The target is an SRPBCC domain-containing protein from Flammeovirga.

Target sequence: MKIIVEENIPLGQEKLWEVITHIDHLHQWFFKEVQSFQLEIGFTTVFDVQSNTRTFPHRWEVIDINRDTSYTLKWEYDGYIGTSTLQFSIKAVSNQESIITVIADGIDSFPQDIEEFKPESCRAGWNYFIKERLKPYTITLK

Starting minibinder sequence: MTLDELAEDFGKYMAEEPDEEKAANIFRQFLLLLGVTDPEEIEELAEIFLEGYREERRRRARQ

Backbone model:
């Protein structure tokens, strides 16, 4: 199952590429818990996403790169059976505007006996990260 | 941002959805994508989500 989210971002392609690949930027709009990030195929990082009372281990592996255009993460959780992929892609609209596309795939590989999983929930979550986290952040960078 | 802060913020984001139970259900399912599958943890975070959701709907009603 593949979920696609797309949004116009008021930032040129090269600058947006920095925003989605450099750890200092990822800390601002994505996950502050990310310990390290290097854009190299095979690079792996683990980090703990935290609530007030618990931690949730995450593992990323960079599995594909098209420099300045797209990269793909394999996303896993320690103690979990299941794997998903997340691809970020950029297409330039102008020197000061781009379209970001997010493709989440493999979400049906996760345990589904808890509740029937709905694609709209995945789409809502990625729309939140892109429209409410990434986009407002990029506006502060103009 | 902790999951507690994300829950509250996501709740405010979902405030345009008038069906509170639908909004909460969307969030519960998104937690599965973040590796949160224990029902007790899901409901604890969903309560925080609902606090943000309800606060934002009240704020918009004052406009």
């Amino acid at each position: 199952m593949k979920i696609i989210v797309e949004e116009n971002i008021p930032l040129g392609q090269e600058k947006l590429w920095e925003v989605i690949t450099h750890i200092d930027h990822l800390h601002q709009w994505f996950f502050k818990e990310v310990q390290s990030f290097q854009l190299e195929i095979g690079f792996t990082t683990v980090f703990d996403v935290q609530s007030n009372t618990r931690t949730f281990p995450h593992r990323w592996e960079v599995i594909d790169i098209n420099r300045d255009t797209s990269y793909t993460l394999k996303w896993e959780y320690d103690g979990y059976i299941g794997t998903s992929t997340l691809q970020f892609s950029i297409k330039a609209v102008s020197n000061q505007e781009s379209i970001i596309t997010v493709i989440a795939d493999g979400i049906d590989s996760f345990p589904q006996d808890i509740e029937e999983f709905k694609p709209e929930s995945c789409r809502a979550g990625w729309n939140y990260f892109i429209k409410e986290r990434l986009k407002p952040y990029t506006i502060t960078l103009k | 941002m902790t999951l507690d802060e994300l829950a509250e913020d996501f709740g405010k984001y979902m405030a345009e959805e008038p069906d509170e139970e639908k909004a909460a259900n969307i969030f519960r399912q998104f937690l599965l994508l973040l590796g949160v599958t224990d029902p007790e943890e899901i409901e604890e975070l969903a309560e925080i989500f609902l606090e943000g959701y309800r606060e934002e709907r009240r704020r918009r009603a004052r406009q």

All structures and binding effects here are computed estimates, untested by experiment.

## Variant 1: position 33

We begin with Leu33 to Ile, in the binder's second helix. The leucine rests against target Ile107, Phe117 and Cys122, and its backbone hydrogen-bonds to Tyr77. We flag a possible affinity gain in the prediction, so this becomes the parent sequence, on which further mutations are made.

Isoleucine loses only the Ile107 contact, while binder Phe30 now reaches target Trp126. The differently branched side chain may let the helix settle more snugly.

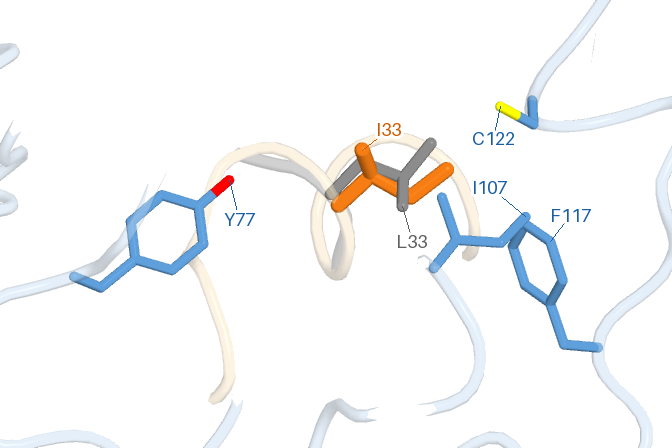
Leu33 to Ile, old side chain gray and new orange, with target Tyr77, Ile107, Phe117 and Cys122 in blue. In every panel, a dashed line is a polar contact in that particular model; the text counts only contacts that most of the models share.

## Variant 2: positions 10 and 40

Next come Phe10 to Trp and Glu40 to Leu. Phe10, in helix 1, lies on target Ala124, Gly125 and Tyr128; Glu40, in helix 3, grazes target Arg54. The model suggests this variant may well bind less tightly, so we drop it.

Tryptophan loses Ala124, leucine finds no lasting partner, and binder Glu41 stops packing against Arg54. The larger ring may fit poorly, but either mutation could be responsible.

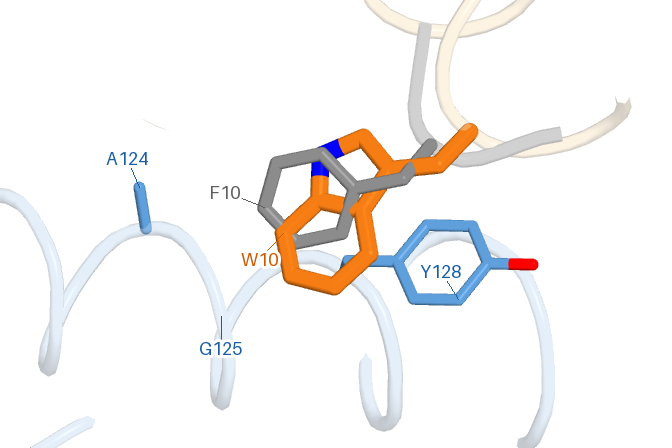
Phe10 to Trp, beside target Ala124, Gly125 and Tyr128.

## Variant 3: position 26

Now take Ile26 to Asn, where helix 2 leans on target Ser121. Our screen predicts much weaker binding, and the parent sequence stays. No reliable bound arrangement emerges, perhaps because a polar amide cannot replace isoleucine's nonpolar packing.

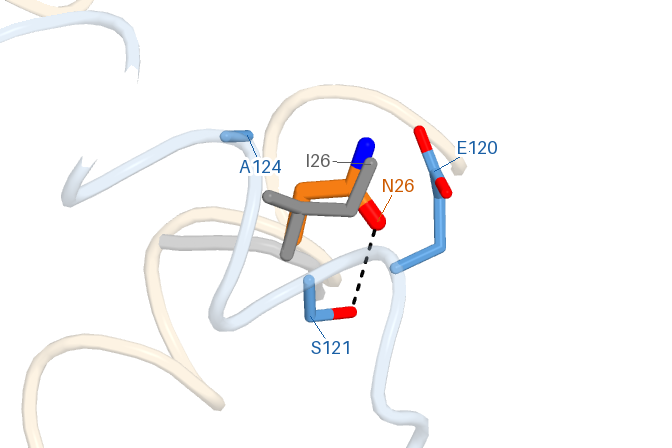
Ile26 to Asn, near target Glu120, Ser121 and Ala124.

## Variant 4: positions 29 and 33

Here we pair Gln29 to Glu with Ile33 to Phe. Gln29 hydrogen-bonds to target Ser121 and the backbone of Glu116 and Lys118; Ile33 contacts target Phe117 and Cys122. The prediction flags a possible large affinity loss, and we keep neither.

The model cannot place this binder with confidence. Glutamate lacks glutamine's hydrogen-bond donor, and phenylalanine may crowd the site.

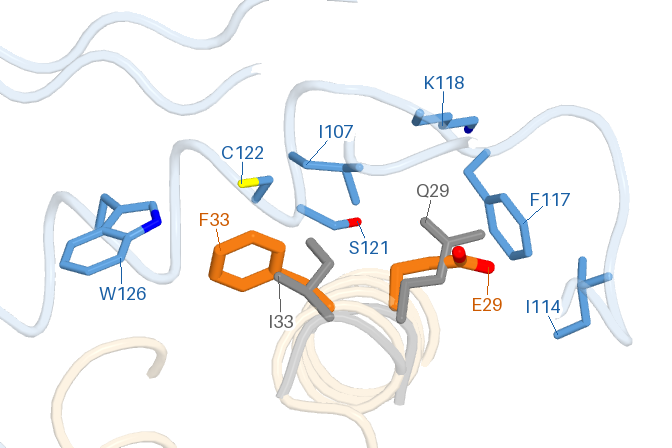
Gln29 to Glu and Ile33 to Phe, around target Phe117, Lys118, Ser121 and Cys122.

## Variant 5: position 4

Asp4 to Gln changes a helix 1 residue that touches target Ser51 and hydrogen-bonds to Asn52. Taken alone, it is predicted to bind far less tightly than the parent sequence, and is discarded. With no dependable structure, we can only suspect the lost charge or altered hydrogen bonding.

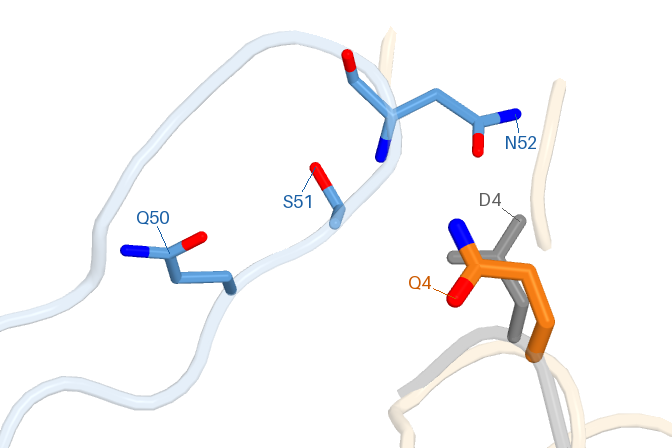
Asp4 to Gln, beside target Gln50, Ser51 and Asn52.

## Variant 6: positions 1, 10, 34 and 36

This variant combines Met1 to Tyr, Phe10 to Trp, Leu34 to Tyr and Val36 to Leu. On the target, the old residues meet Arg133, the Tyr128 patch, His58 and Phe56, respectively. The screen predicts sharply weakened binding, so none is retained.

No convincing complex forms. All four side chains grow, which suggests crowding without identifying a culprit.

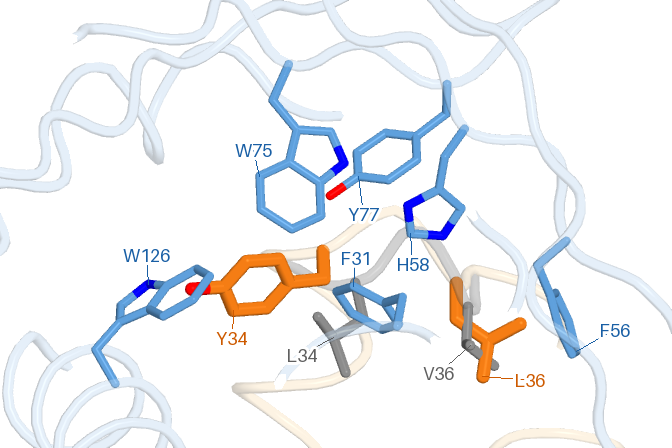
Leu34 to Tyr and Val36 to Leu, overlaid on the parent's pose near target Phe56, His58, Trp75 and Tyr77.

## Variant 7: positions 13 and 39

Consider Tyr13 to Phe with Pro39 to Asn. Tyr13, in helix 1, sits against target Tyr128 and Glu132; Pro39, in helix 3, has no consistent target partner. The model flags a possible affinity gain, and both join the parent sequence.

Phenylalanine adds target Asn127, Asn39 stays unengaged, and binder Glu41 loses its salt bridge to target Arg54. The ring may sit better without its hydroxyl, though we cannot separate the two mutations.

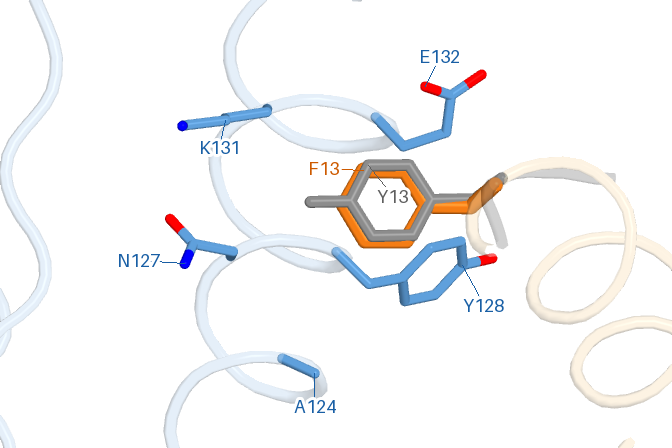
Tyr13 to Phe, against target Asn127, Tyr128 and Glu132.

## Variant 8: positions 4, 29, 32 and 44

Now we have Asp4 to Glu, Gln29 to Gly, Leu32 to Ile and Glu44 to Arg. On the target side, Asp4 bonds to Asn52, Gln29 bonds to Glu116, Lys118 and Ser121, Leu32 meets Ile114, and Glu44 brushes Thr53. As modeled, this variant may well bind more tightly, and all four carry forward.

Glu4 keeps the bond to Asn52's backbone, while Gly29 gives up glutamine's bonds. Arg44 bonds to Thr53, and the backbones of binder Ile32 and Ile26 bond to target Tyr80 and Ser121, respectively. Perhaps glycine lets helix 2 approach more closely, but the credit belongs to the set.

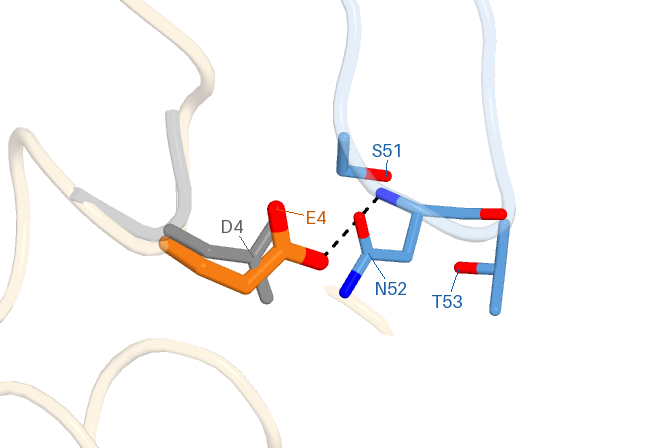
Asp4 to Glu, beside target Ser51, Asn52 and Thr53.

## Variant 9: position 3

Leu3 to Asn alters a helix 1 residue nestled among target Val49, Gln50, Ser51 and Phe56, with a backbone-to-backbone hydrogen bond to Gln50. Our screen predicts much weaker binding, so leucine stays. The binder's placement becomes uncertain, plausibly because Val49 and Phe56 need a nonpolar partner.

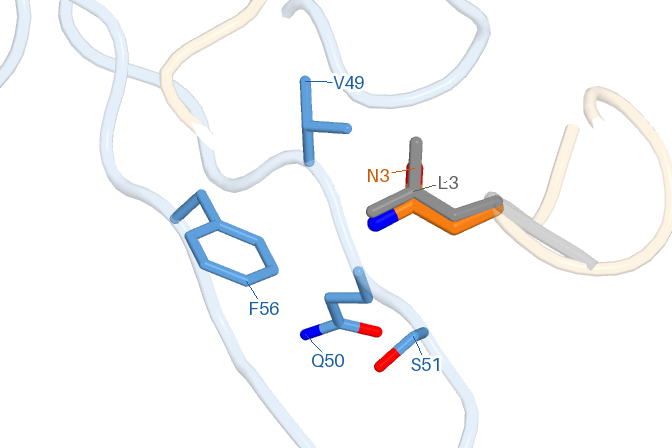
Leu3 to Asn, overlaid on the parent's pose with target Val49, Gln50, Ser51 and Phe56.

## Variant 10: positions 1, 9, 30 and 41

Next are Met1 to Tyr, Asp9 to Tyr, Phe30 to His and Glu41 to Trp. On the target, Met1 touches Arg133, Asp9 touches Tyr128, Phe30 covers Ser121, Gly125 and Phe129, and Glu41 bonds to Ser51 and Thr53. We flag a possible large loss in predicted affinity and set these aside.

There is no trustworthy complex to inspect. A more polar ring at 30 or the removal of Glu41's carboxylate could contribute.

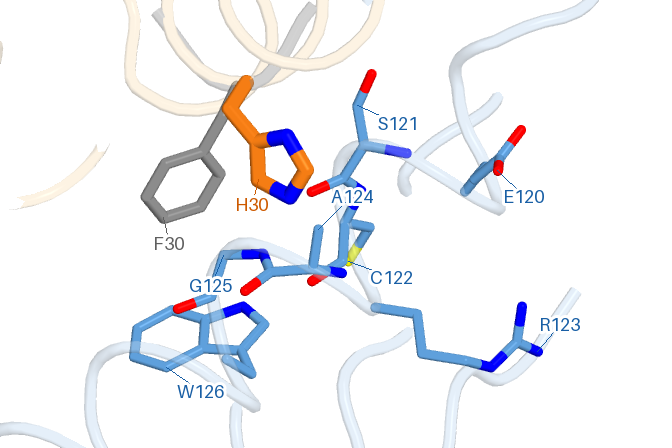
Phe30 to His, overlaid on the parent's pose near target Ser121, Gly125 and Trp126.

## Variant 11: positions 4 and 13

Glu4 to Ser comes with Phe13 to Trp. Glu4 contacts target Ser51 and Asn52, and Phe13 contacts target Asn127, Tyr128 and Glu132. By our estimate, the pair may well bind far less tightly, and is dropped.

Tryptophan adds target Ala124, but serine disengages, the binder shifts, and its Leu3 loses the backbone bond to target Gln50. The extra contact apparently cannot offset loosening the start of helix 1.

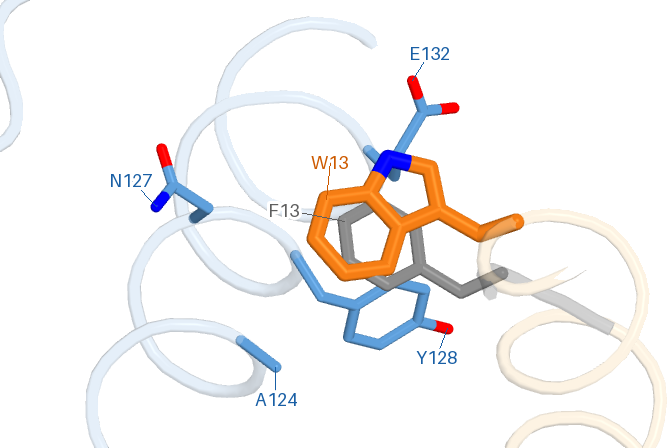
Phe13 to Trp, against target Ala124, Asn127, Tyr128 and Glu132.

## Variant 12: position 30

Phe30 to Val shrinks the helix 2 side chain covering target Ser121, Gly125 and Phe129. The screen predicts roughly unchanged binding, and the parent sequence stands.

Valine retains only Ser121. Binder Asp9 gains a hydrogen bond to target Tyr128, while binder Ile32 loses its bond to target Tyr80, so gains and losses may cancel.

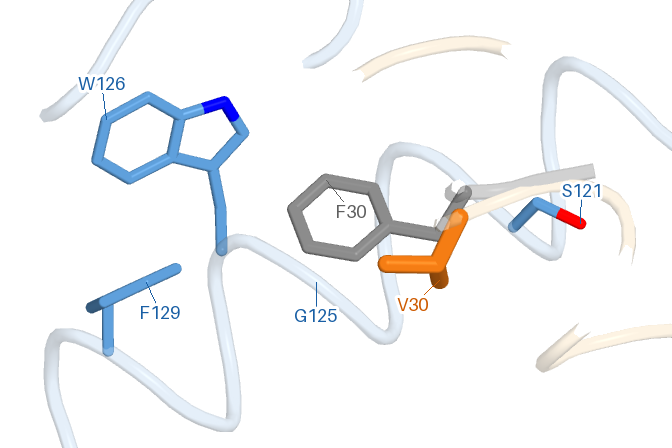
Phe30 to Val, facing target Ser121, Gly125, Trp126 and Phe129.

## Variant 13: positions 22 and 34

Lys22 to Asn and Leu34 to Ala both sit in helix 2. Lys22 forms a salt bridge with target Glu120, and Leu34's backbone bonds to target His58. The prediction flags a possible steep affinity loss, so neither is kept.

The salt bridge disappears, and alanine only skims target His58 and Tyr77. Either could matter; even a backbone bond may depend on a side chain holding it in position.

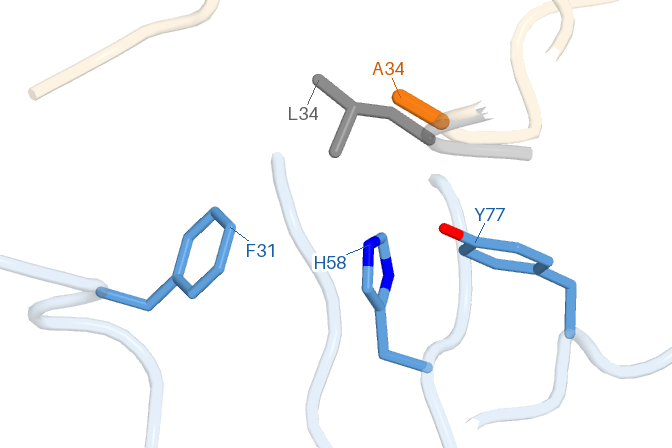
Leu34 to Ala, near target Phe31, His58 and Tyr77.

## Variant 14: positions 3 and 6

Back in helix 1, we try Leu3 to Asp and Leu6 to Pro. Leu3 occupies the target's Val49 and Phe56 patch, and Leu6 meets target Tyr128. This variant is expected to bind much less tightly, and we leave it behind.

The model settles on no clear binding mode. Burying a charge is costly and proline disrupts helices, so both are plausible causes.

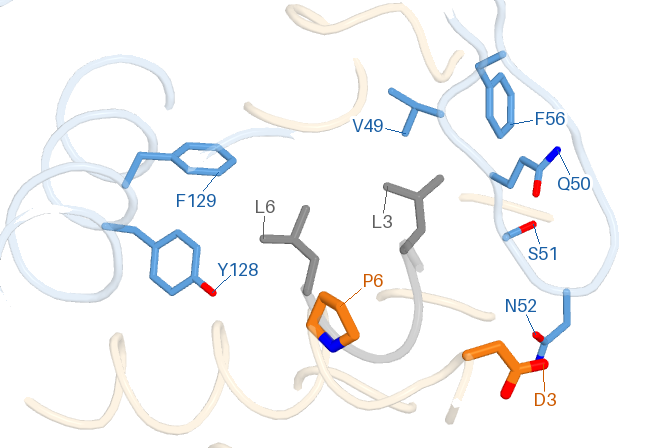
Leu3 to Asp and Leu6 to Pro, overlaid on the parent's pose with target Val49, Phe56 and Tyr128.

## Variant 15: position 3

Now Leu3 to Phe replaces that same leucine among target Val49, Gln50, Ser51 and Phe56. Our screen predicts stronger binding, and this becomes the parent sequence.

Phenylalanine stops packing against Gln50 but keeps the backbone bond and the other three contacts. Binder Met1 gains a backbone bond to target Glu33. The aromatic ring probably fills this nonpolar patch better.

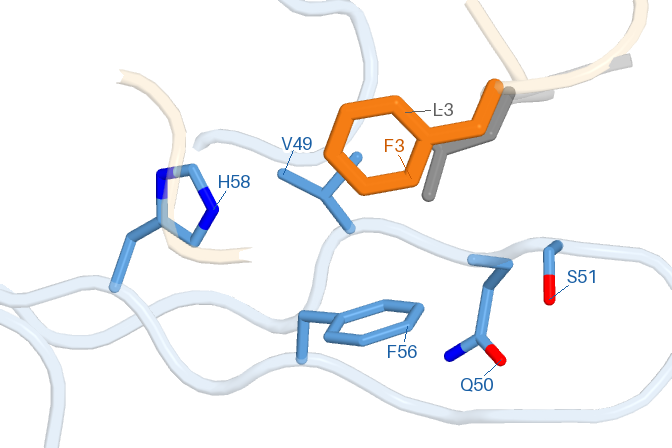
Leu3 to Phe, among target Val49, Gln50, Ser51, Phe56 and His58.

## Variant 16: position 4

Glu4 to Arg reverses the charge beside target Ser51 and Asn52. The model flags a possible large affinity loss, so glutamate stays. No credible bound structure results; arginine may be unable to replace glutamate as a hydrogen-bond acceptor for Asn52's backbone.

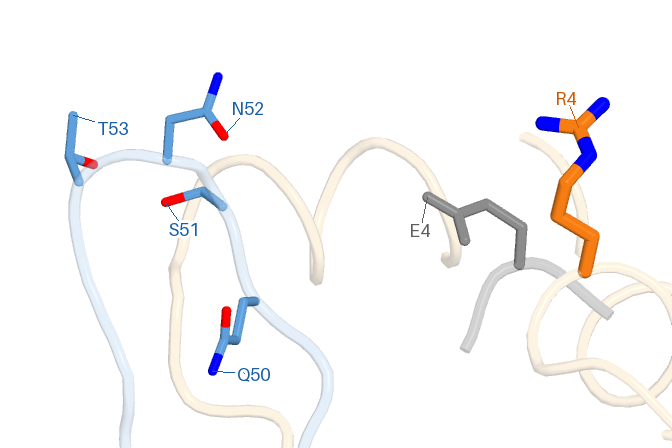
Glu4 to Arg, beside target Gln50, Ser51, Asn52 and Thr53.

## Variant 17: positions 3, 13, 36 and 44

Here are Phe3 to Trp, Phe13 to Tyr, Val36 to Ala and Arg44 to Asn. Phe3 and Val36 share target Phe56, Phe13 lies by target Asn127 and Tyr128, and Arg44 now only brushes target Ser51 through Thr53. As computed, the variant may well bind far less tightly, and is rejected.

The binder shifts, with Trp3 moving to target Phe31. Tyr13 loses Asn127, and positions 36 and 44 lose steady contact. Tryptophan may be too big, though its effect is not isolated.

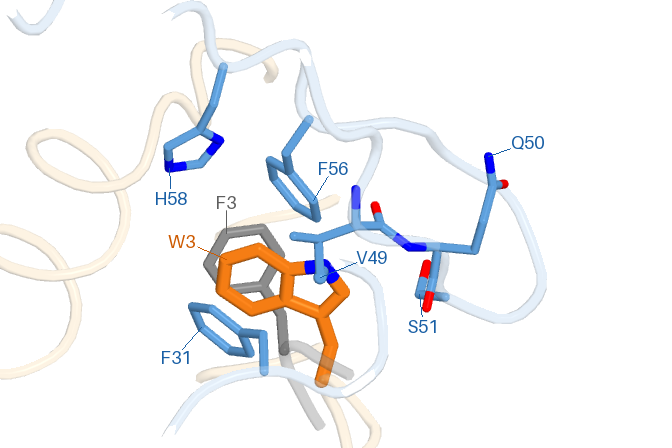
Phe3 to Trp, with target Phe31, Val49, Gln50 and Phe56.

## Variant 18: position 4

Glu4 to Lys puts an amine where the carboxylate meets target Ser51 and Asn52. The screen predicts greatly weakened binding, with no dependable placement, and we keep glutamate. Alongside glutamine and arginine, this suggests a preference for negative charge, although no salt bridge explains it.

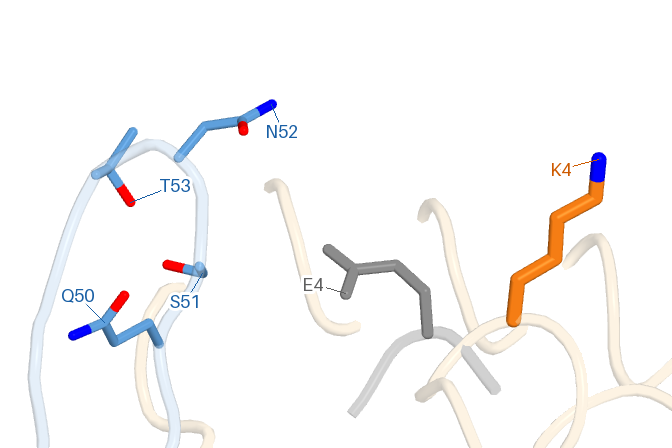
Glu4 to Lys, beside target Gln50, Ser51, Asn52 and Thr53.

## Variant 19: position 30

We revisit Phe30 to Val, with the ring now contacting target Gly125, Trp126 and Phe129. The prediction flags a possible large affinity loss, and phenylalanine stays.

This time the binder cannot be placed reliably. Only position 3 has changed since the earlier, neutral result, so tolerance may depend on sequence context; the contacts do not settle why.

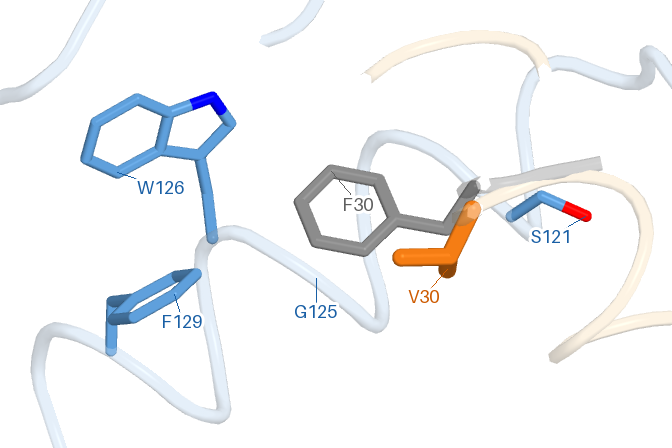
Phe30 to Val, facing target Ser121, Gly125, Trp126 and Phe129.

## What this target wants

The best design is variant 15, with a confidently modeled interface and far better predicted binding than the start. It carries Leu3 to Phe, Asp4 to Glu, Tyr13 to Phe, Gln29 to Gly, Leu32 to Ile, Leu33 to Ile, Pro39 to Asn and Glu44 to Arg.

Final sequence: MTFEELAEDFGKFMAEEPDEEKAANIFRGFLIILGVTDNEEIERLAEIFLEGYREERRRRARQ

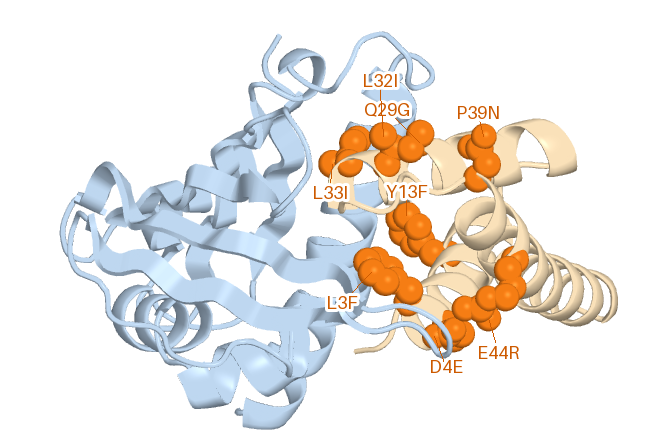
The final complex, target pale blue and binder pale orange, with side chains changed from the start as orange spheres.

In helix 1, the predictions favor phenylalanine at binder position 3, against target Val49 and Phe56, and an acidic residue at 4, beside target Asn52. Phenylalanines at 10 and 13 appear to suit the surface around target Tyr128.

In helix 2, they favor nonpolar side chains: isoleucines at 26 and 33 near target Ser121, and phenylalanine as the safer choice at 30. Binder Lys22 and Leu34, which engage target Glu120 and His58, look worth preserving, though they were only changed together. Likewise, the mutations kept at 4, 13, 29, 32, 39 and 44 have support only in groups.

The predictions argue against small polar residues at 3, asparagine at 26, and neutral or positive residues at 4. More tentatively, they also disfavor tryptophan at 3, 10 or 13.